User: The target is 2-iminobutanoate/2-iminopropanoate deaminase from Atribacterota, and the binder is a nanobody.

Target sequence: MDSIQVVVAGPKNVPYSGALYAGDFIYVSGQVPLDESKQVVGEDIETQTTFVLEKIETLLAKAGANLNHIVKTTVFLTDMKNFSKMNEAYGKKFKDIYPCRSCIEVGQLPAPVLIEIEAIAYFPKK

Starting design: QVQLVESGGGSVQAGGSLRLSCAASGRTISDDNLAWFRQAPGKERENVAVIFVIGEILYYAESVKGRFTISRDNAKNTVYLQMNSLKPEDTAVYYCAASTNRFSFSTKRDAFDYWGQGTQVTVSS

Here is the predicted structure of the unmutated complex.
Amino acid sequence: MDSIQVVVAGPKNVPYSGALYAGDFIYVSGQVPLDESKQVVGEDIETQTTFVLEKIETLLAKAGANLNHIVKTTVFLTDMKNFSKMNEAYGKKFKDIYPCRSCIEVGQLPAPVLIEIEAIAYFPKK
Amino acid sequence: QVQLVESGGGSVQAGGSLRLSCAASGRTISDDNLAWFRQAPGKERENVAVIFVIGEILYYAESVKGRFTISRDNAKNTVYLQMNSLKPEDTAVYYCAASTNRFSFSTKRDAFDYWGQGTQVTVSS
Repeated sequence: MDSIQVVVAGPKNVPYSGALYAGDFIYVSGQVPLDESKQVVGEDIETQTTFVLEKIETLLAKAGANLNHIVKTTVFLTDMKNFSKMNEAYGKKFKDIYPCRSCIEVGQLPAPVLIEIEAIAYFPKK
Repeated sequence: QVQLVESGGGSVQAGGSLRLSCAASGRTISDDNLAWFRQAPGKERENVAVIFVIGEILYYAESVKGRFTISRDNAKNTVYLQMNSLKPEDTAVYYCAASTNRFSFSTKRDAFDYWGQGTQVTVSS
């Protein structure tokens, strides 16, 4: 039975991890465009999308992975009118194979932001 | 009866600092989202800063990031706006506001239920 490894712990006193390694996969909790001071980064969808994917990249790097290992994303938007501009910024971050993706509009995210992205990466142990 | 009363406004030279206070009565604001808005003559009232209860998340308008700080003191039932490096374009009436829906993450004017009467801030060159 393979063990679950914490790659990145969650914030203090919250019931979730930042990233977990289980089997051949890395599971990355949804990221929002908040910096380490809990301030919103960027006013537009392009800036927020770019920042969120860079946060995911940083979390994956702690396990030795990168964005090209992602096989699945879920994109949560507060306004589907941002879909095309989100796609443009999102697409620039993937070079070889685009992940499988769901994209949905939500009523609200748990911050004053336009986007949240969660990810699953395929990264087999050697 | 809920009241929000701003104070600390006044006139200051560009580059100076002011600290605005907003004292609440008739309601404990420790579970409210708290904000500062401003309105310059002939312009729409705009959001300046918000502190959201859930997550302790801070929002600042781009024009004030790095210069203004919103904070609160729950023991004094008061919210503050520290304004540093003031510019003539910061001249406006400043309003504090509270939202009783702690689950809202909106920064729009209509998300806020209680409003102060405003305090004038004037920044001269």

How does it sit?

Reply: These structures and outcomes are model predictions, with no experimental testing behind them. Numbering is sequential along each chain, not by an antibody scheme.

The nanobody spans target loops around Lys38 and Pro112. In its CDR2, Gly55 and Leu58 hydrogen-bond through their backbones to target Lys38, Tyr59 rests on Val40, Phe52 on Pro112, and Ile57 on Leu34, Ala111 and Pro112. In CDR3, the backbones of Phe103 and Phe105 bond to target Gln108, and Phe105 lies across Gln108, Pro110, Ala111 and Pro112. Framework residues Tyr60, Glu62 and Lys65 meet target Gln39, Glu43 and Val40, respectively.

User: What happens when the binder takes the mutations Phe52Val and Tyr59Met?

Reply: The variant ranks far worse than the start. The original rings cover target Pro112 and Val40, and without them no reliable pose emerges. Lost hydrophobic contact is a plausible cause, but either mutation could be responsible.

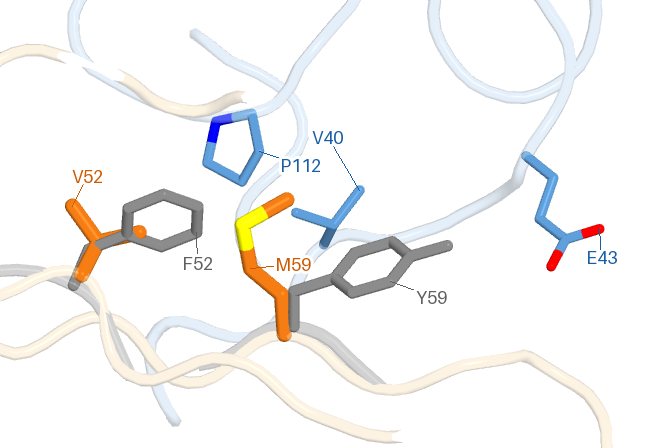
Phe52Val and Tyr59Met, overlaid on the earlier pose near Val40, Glu43 and Pro112, with old side chains gray, new ones orange and target residues blue. These views use one predicted model apiece and draw its polar contacts as dashes; a bond that most other predictions lack is treated as absent in the text.

User: What about Gly55Glu?

Reply: It ranks about the same, so the start remains the running best. Glutamate keeps the backbone bond to target Lys38 and adds a salt bridge to it. Exposed charges are already well solvated, which may limit the gain from pairing them.

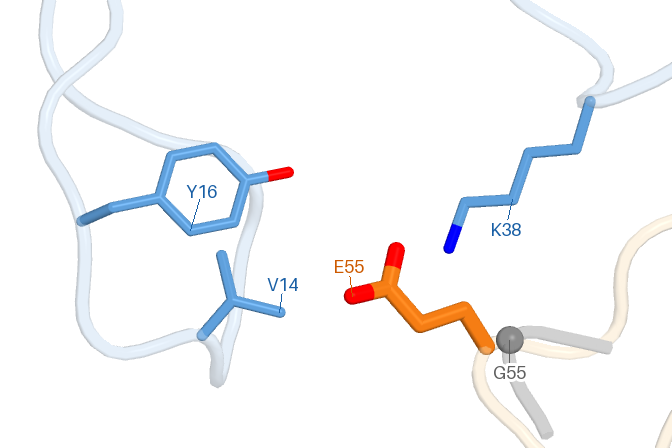
Gly55Glu with target Val14, Tyr16 and Lys38.

User: And Phe103Trp?

Reply: That ranks worse. Both residues bond to target Gln108 through the backbone, so the contacts don't explain the drop.

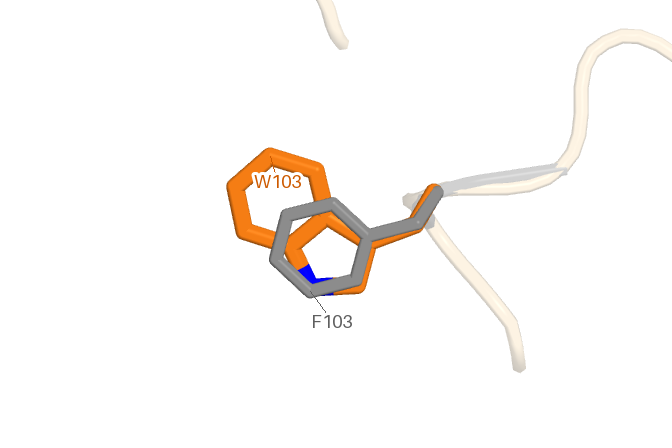
Phe103Trp, with no target residue close enough to draw.

User: How does Tyr59Ala with Phe105Tyr fare?

Reply: Far worse, with no dependable pose. Alanine removes the ring that lies on target Val40, while tyrosine brings a hydroxyl to the largely nonpolar patch from Pro110 to Pro112. Either could be costly.

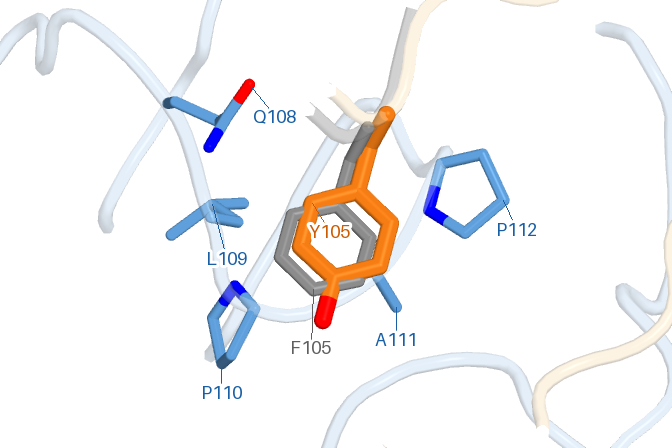
Phe105Tyr beside target Gln108 through Pro112.

User: What does Phe105Leu do alone?

Reply: This variant also ranks far worse. Phenylalanine covers target Gln108 and Pro110 through Pro112, but with leucine the binder's placement becomes uncertain. Hydrophobicity alone seems insufficient; a flat aromatic face probably suits the proline rings better.

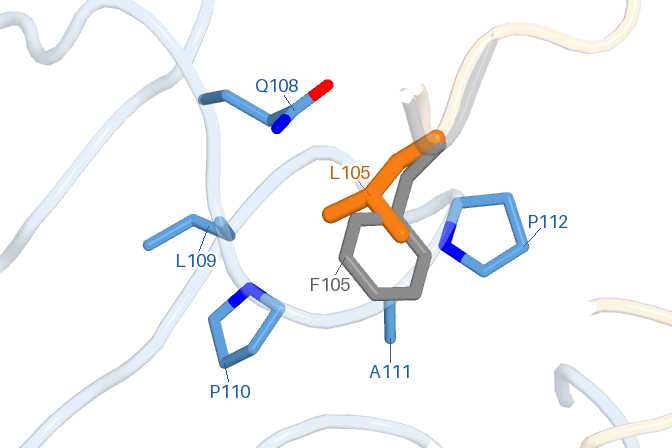
Phe105Leu, overlaid on the earlier pose beside target Gln108 through Pro112.

User: What about Ser104Asn, in CDR3?

Reply: It ranks better and becomes the running best. Serine and asparagine both only graze target Gln108, while elsewhere binder Glu56 gains a salt bridge with target Lys38. The effect may be indirect, since the local contacts don't account for it.

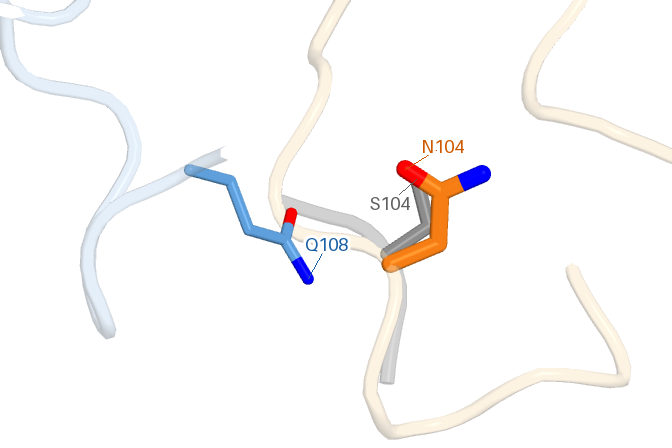
Ser104Asn near target Gln108.

User: Suppose that design takes Ser99Asn and Phe105Trp.

Reply: The pair ranks far worse, and no convincing pose is found. Binder Ser99 has no consistent target contact, whereas Phe105 lies on the proline patch. Tryptophan may be too bulky there, though asparagine could also disturb CDR3.

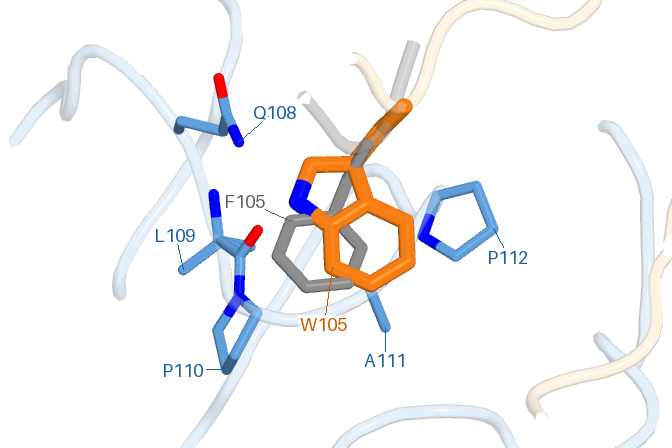
Phe105Trp beside target Gln108 through Pro112.

User: And Tyr59Trp?

Reply: This one ranks better and is carried forward alongside Asn104. Tyrosine rests on target Val40; tryptophan keeps that contact and also reaches Pro112. Its larger ring system bridges the two target loops, which likely explains the gain.

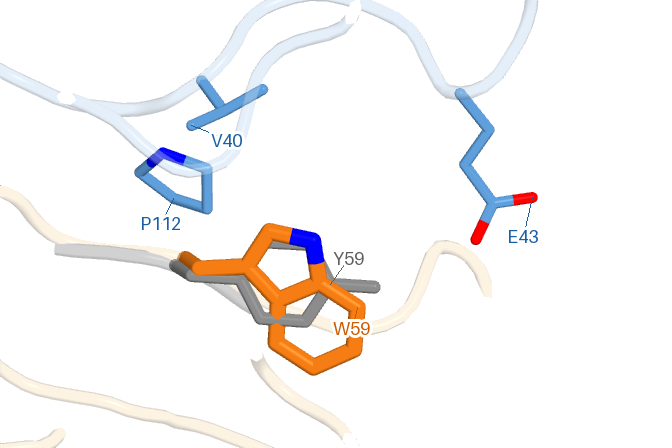
Tyr59Trp with target Val40, Glu43 and Pro112.

User: What does Phe103Tyr do?

Reply: The ranking is essentially unchanged, and Phe103 stays. The backbone bond to target Gln108 persists, and the added hydroxyl finds no target partner.

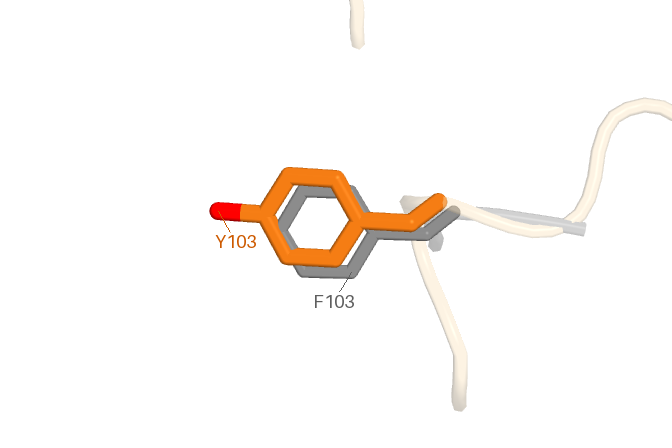
Phe103Tyr, with no target residue within drawing range.

User: How about Trp59Met?

Reply: It ranks far worse than the running best. Tryptophan spans target Val40 and Pro112, while methionine yields no trustworthy pose. A flexible chain apparently cannot replace a broad, rigid ring here. This also suggests that Met59 could have been enough to spoil the earlier variant with Phe52Val.

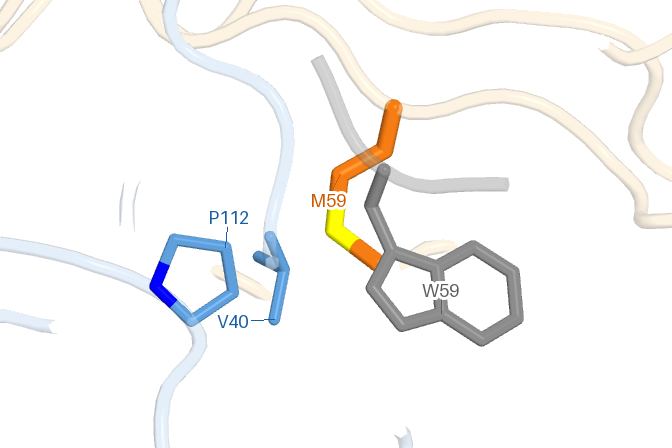
Trp59Met with target Val40 and Pro112.

User: What if Gly55Glu is combined with Thr107Ile?

Reply: Together they rank better, and both join Asn104 and Trp59 in the running best. Binder Gly55 now only brushes target Lys38, and glutamate forms a salt bridge with it. In CDR3, Thr107 scarcely reaches target Pro112, whereas the more hydrophobic isoleucine settles against it. Gly55Glu was neutral earlier, which hints at Ile107, but the background differs and neither is isolated here.

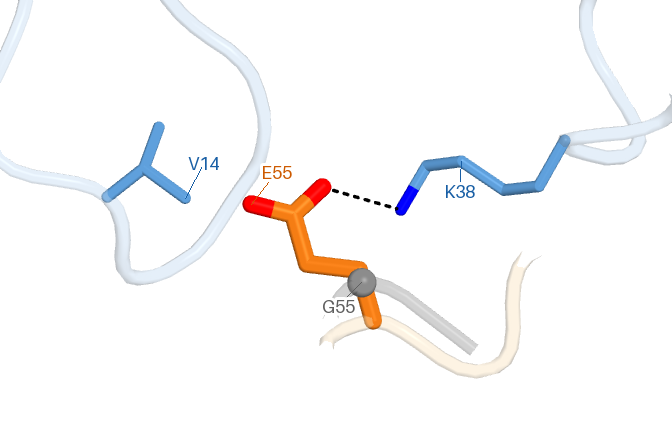
Gly55Glu with target Val14 and Lys38.

User: How does Phe52Ile compare?

Reply: It ranks worse. Isoleucine still contacts target Pro112, but binder Trp59 no longer does. Binder Glu55 gains a backbone bond to Lys38 and Phe105 a contact with Leu109, evidently without compensating. The Phe52 ring may help organize the packing around Pro112.

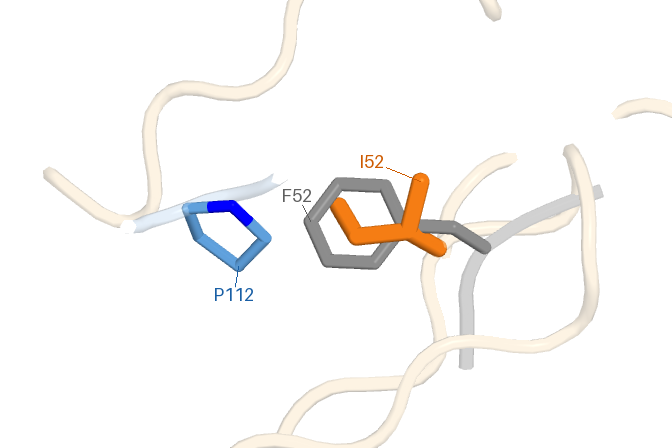
Phe52Ile beside target Pro112.

User: And Phe52Val with Leu58Gln?

Reply: That variant ranks far worse. Valine hardly reaches target Pro112, and binder Trp59 loses that proline too, although Phe105 picks it up. Glutamine keeps Leu58's backbone bonds, now to target Lys38 and Val40, but loses its side-chain contact with Gln39. Thinner packing at both positions may contribute.

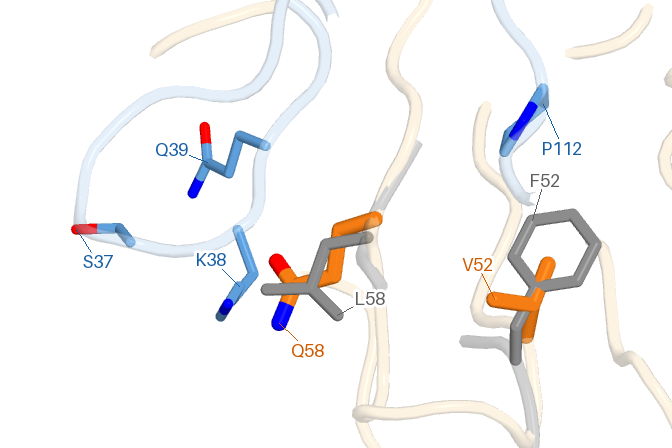
Phe52Val and Leu58Gln with target Ser37, Lys38, Gln39 and Pro112.

User: What about Leu58Glu with Phe103Lys?

Reply: The combination ranks worse. Backbone bonds survive at both positions, to target Lys38 and Val40 from 58 and to Gln108 from 103. Glutamate trades leucine's packing against target Gln39 for a hydrogen bond. That may be a poor exchange, but the lysine's share is unknown.

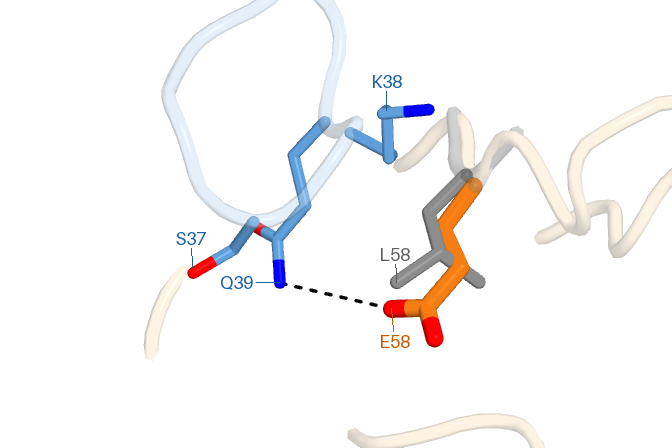
Leu58Glu with target Ser37, Lys38 and Gln39.

User: How do Leu58Val and Phe105Val fare?

Reply: They rank far worse. Binder Val58 preserves leucine's contacts. Val105 still touches target Gln108, Pro110 and Ala111 but loses the backbone bond to Gln108, and binder Glu62 loses its backbone bond to target Glu43. Given the Phe105Leu result, position 105 is the likelier cause, though this pair cannot prove it.

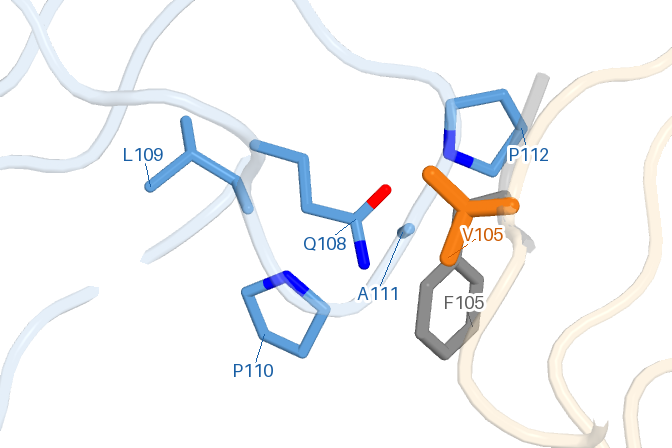
Phe105Val beside target Gln108 through Pro112.

User: And Phe52Leu with Phe105Ile?

Reply: Again the variant ranks far worse. Leucine stays against target Pro112, but isoleucine loses both the Pro110 contact and the backbone bond to Gln108. Binder Glu55 also swaps its salt bridge with Lys38 for a backbone bond. The result fits a preference for rings at both positions without separating them.

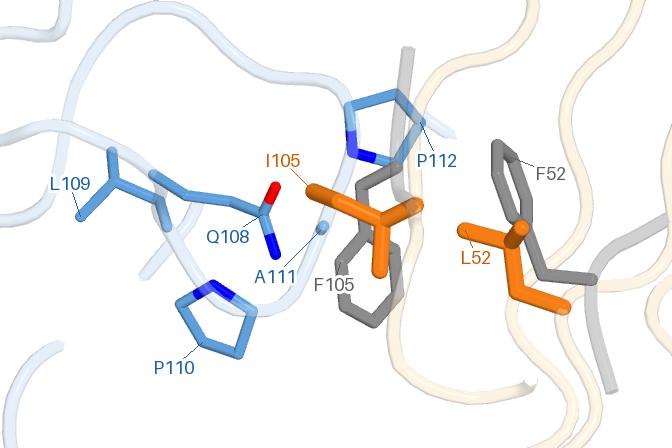
Phe52Leu and Phe105Ile with target Gln108 through Pro112.

User: Which design is best overall?

Reply: The one carrying Gly55Glu, Tyr59Trp, Ser104Asn and Thr107Ile. It ranks far better than the start, and its interface is predicted with confidence.

Final design: QVQLVESGGGSVQAGGSLRLSCAASGRTISDDNLAWFRQAPGKERENVAVIFVIEEILWYAESVKGRFTISRDNAKNTVYLQMNSLKPEDTAVYYCAASTNRFNFSIKRDAFDYWGQGTQVTVSS

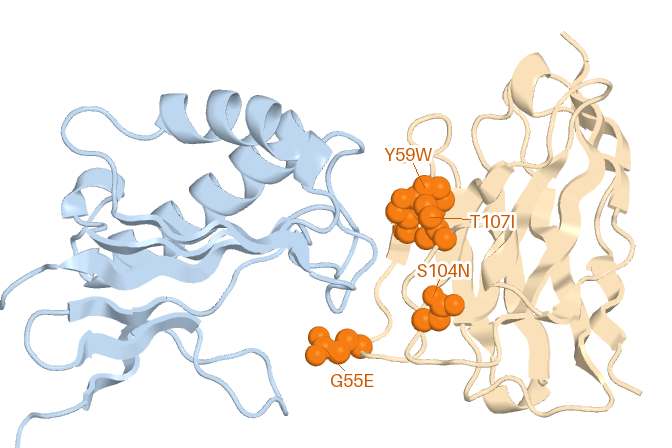
The whole final complex, with the target pale blue, the binder pale orange and side chains that differ from the start as orange spheres.

User: What does this target want from a binder?

Reply: The predictions favor aromatic cover over its nonpolar loop surfaces: binder Phe105 on target Gln108, Pro110 and Ala111, Phe52 on Pro112, and Trp59 bridging Val40 and Pro112. Hydrophobic Ile57 and Ile107 complete that packing.

Alongside it, they favor keeping binder Leu58, with its backbone bonded to target Lys38 and Val40 and its side chain against Gln39, plus the framework contacts of Tyr60, Glu62 and Lys65. Binder Glu55 complements target Lys38, though it shows no benefit alone. Asn104 is preferred to serine for unclear reasons, and position 103 accepts phenylalanine or tyrosine.

They argue against methionine at 59, tryptophan at 103 and aliphatic replacements at 52 or 105. Every variant that changes Phe105 or Leu58 ranks worse, although most of that evidence, including all of it for Leu58, comes from paired mutations.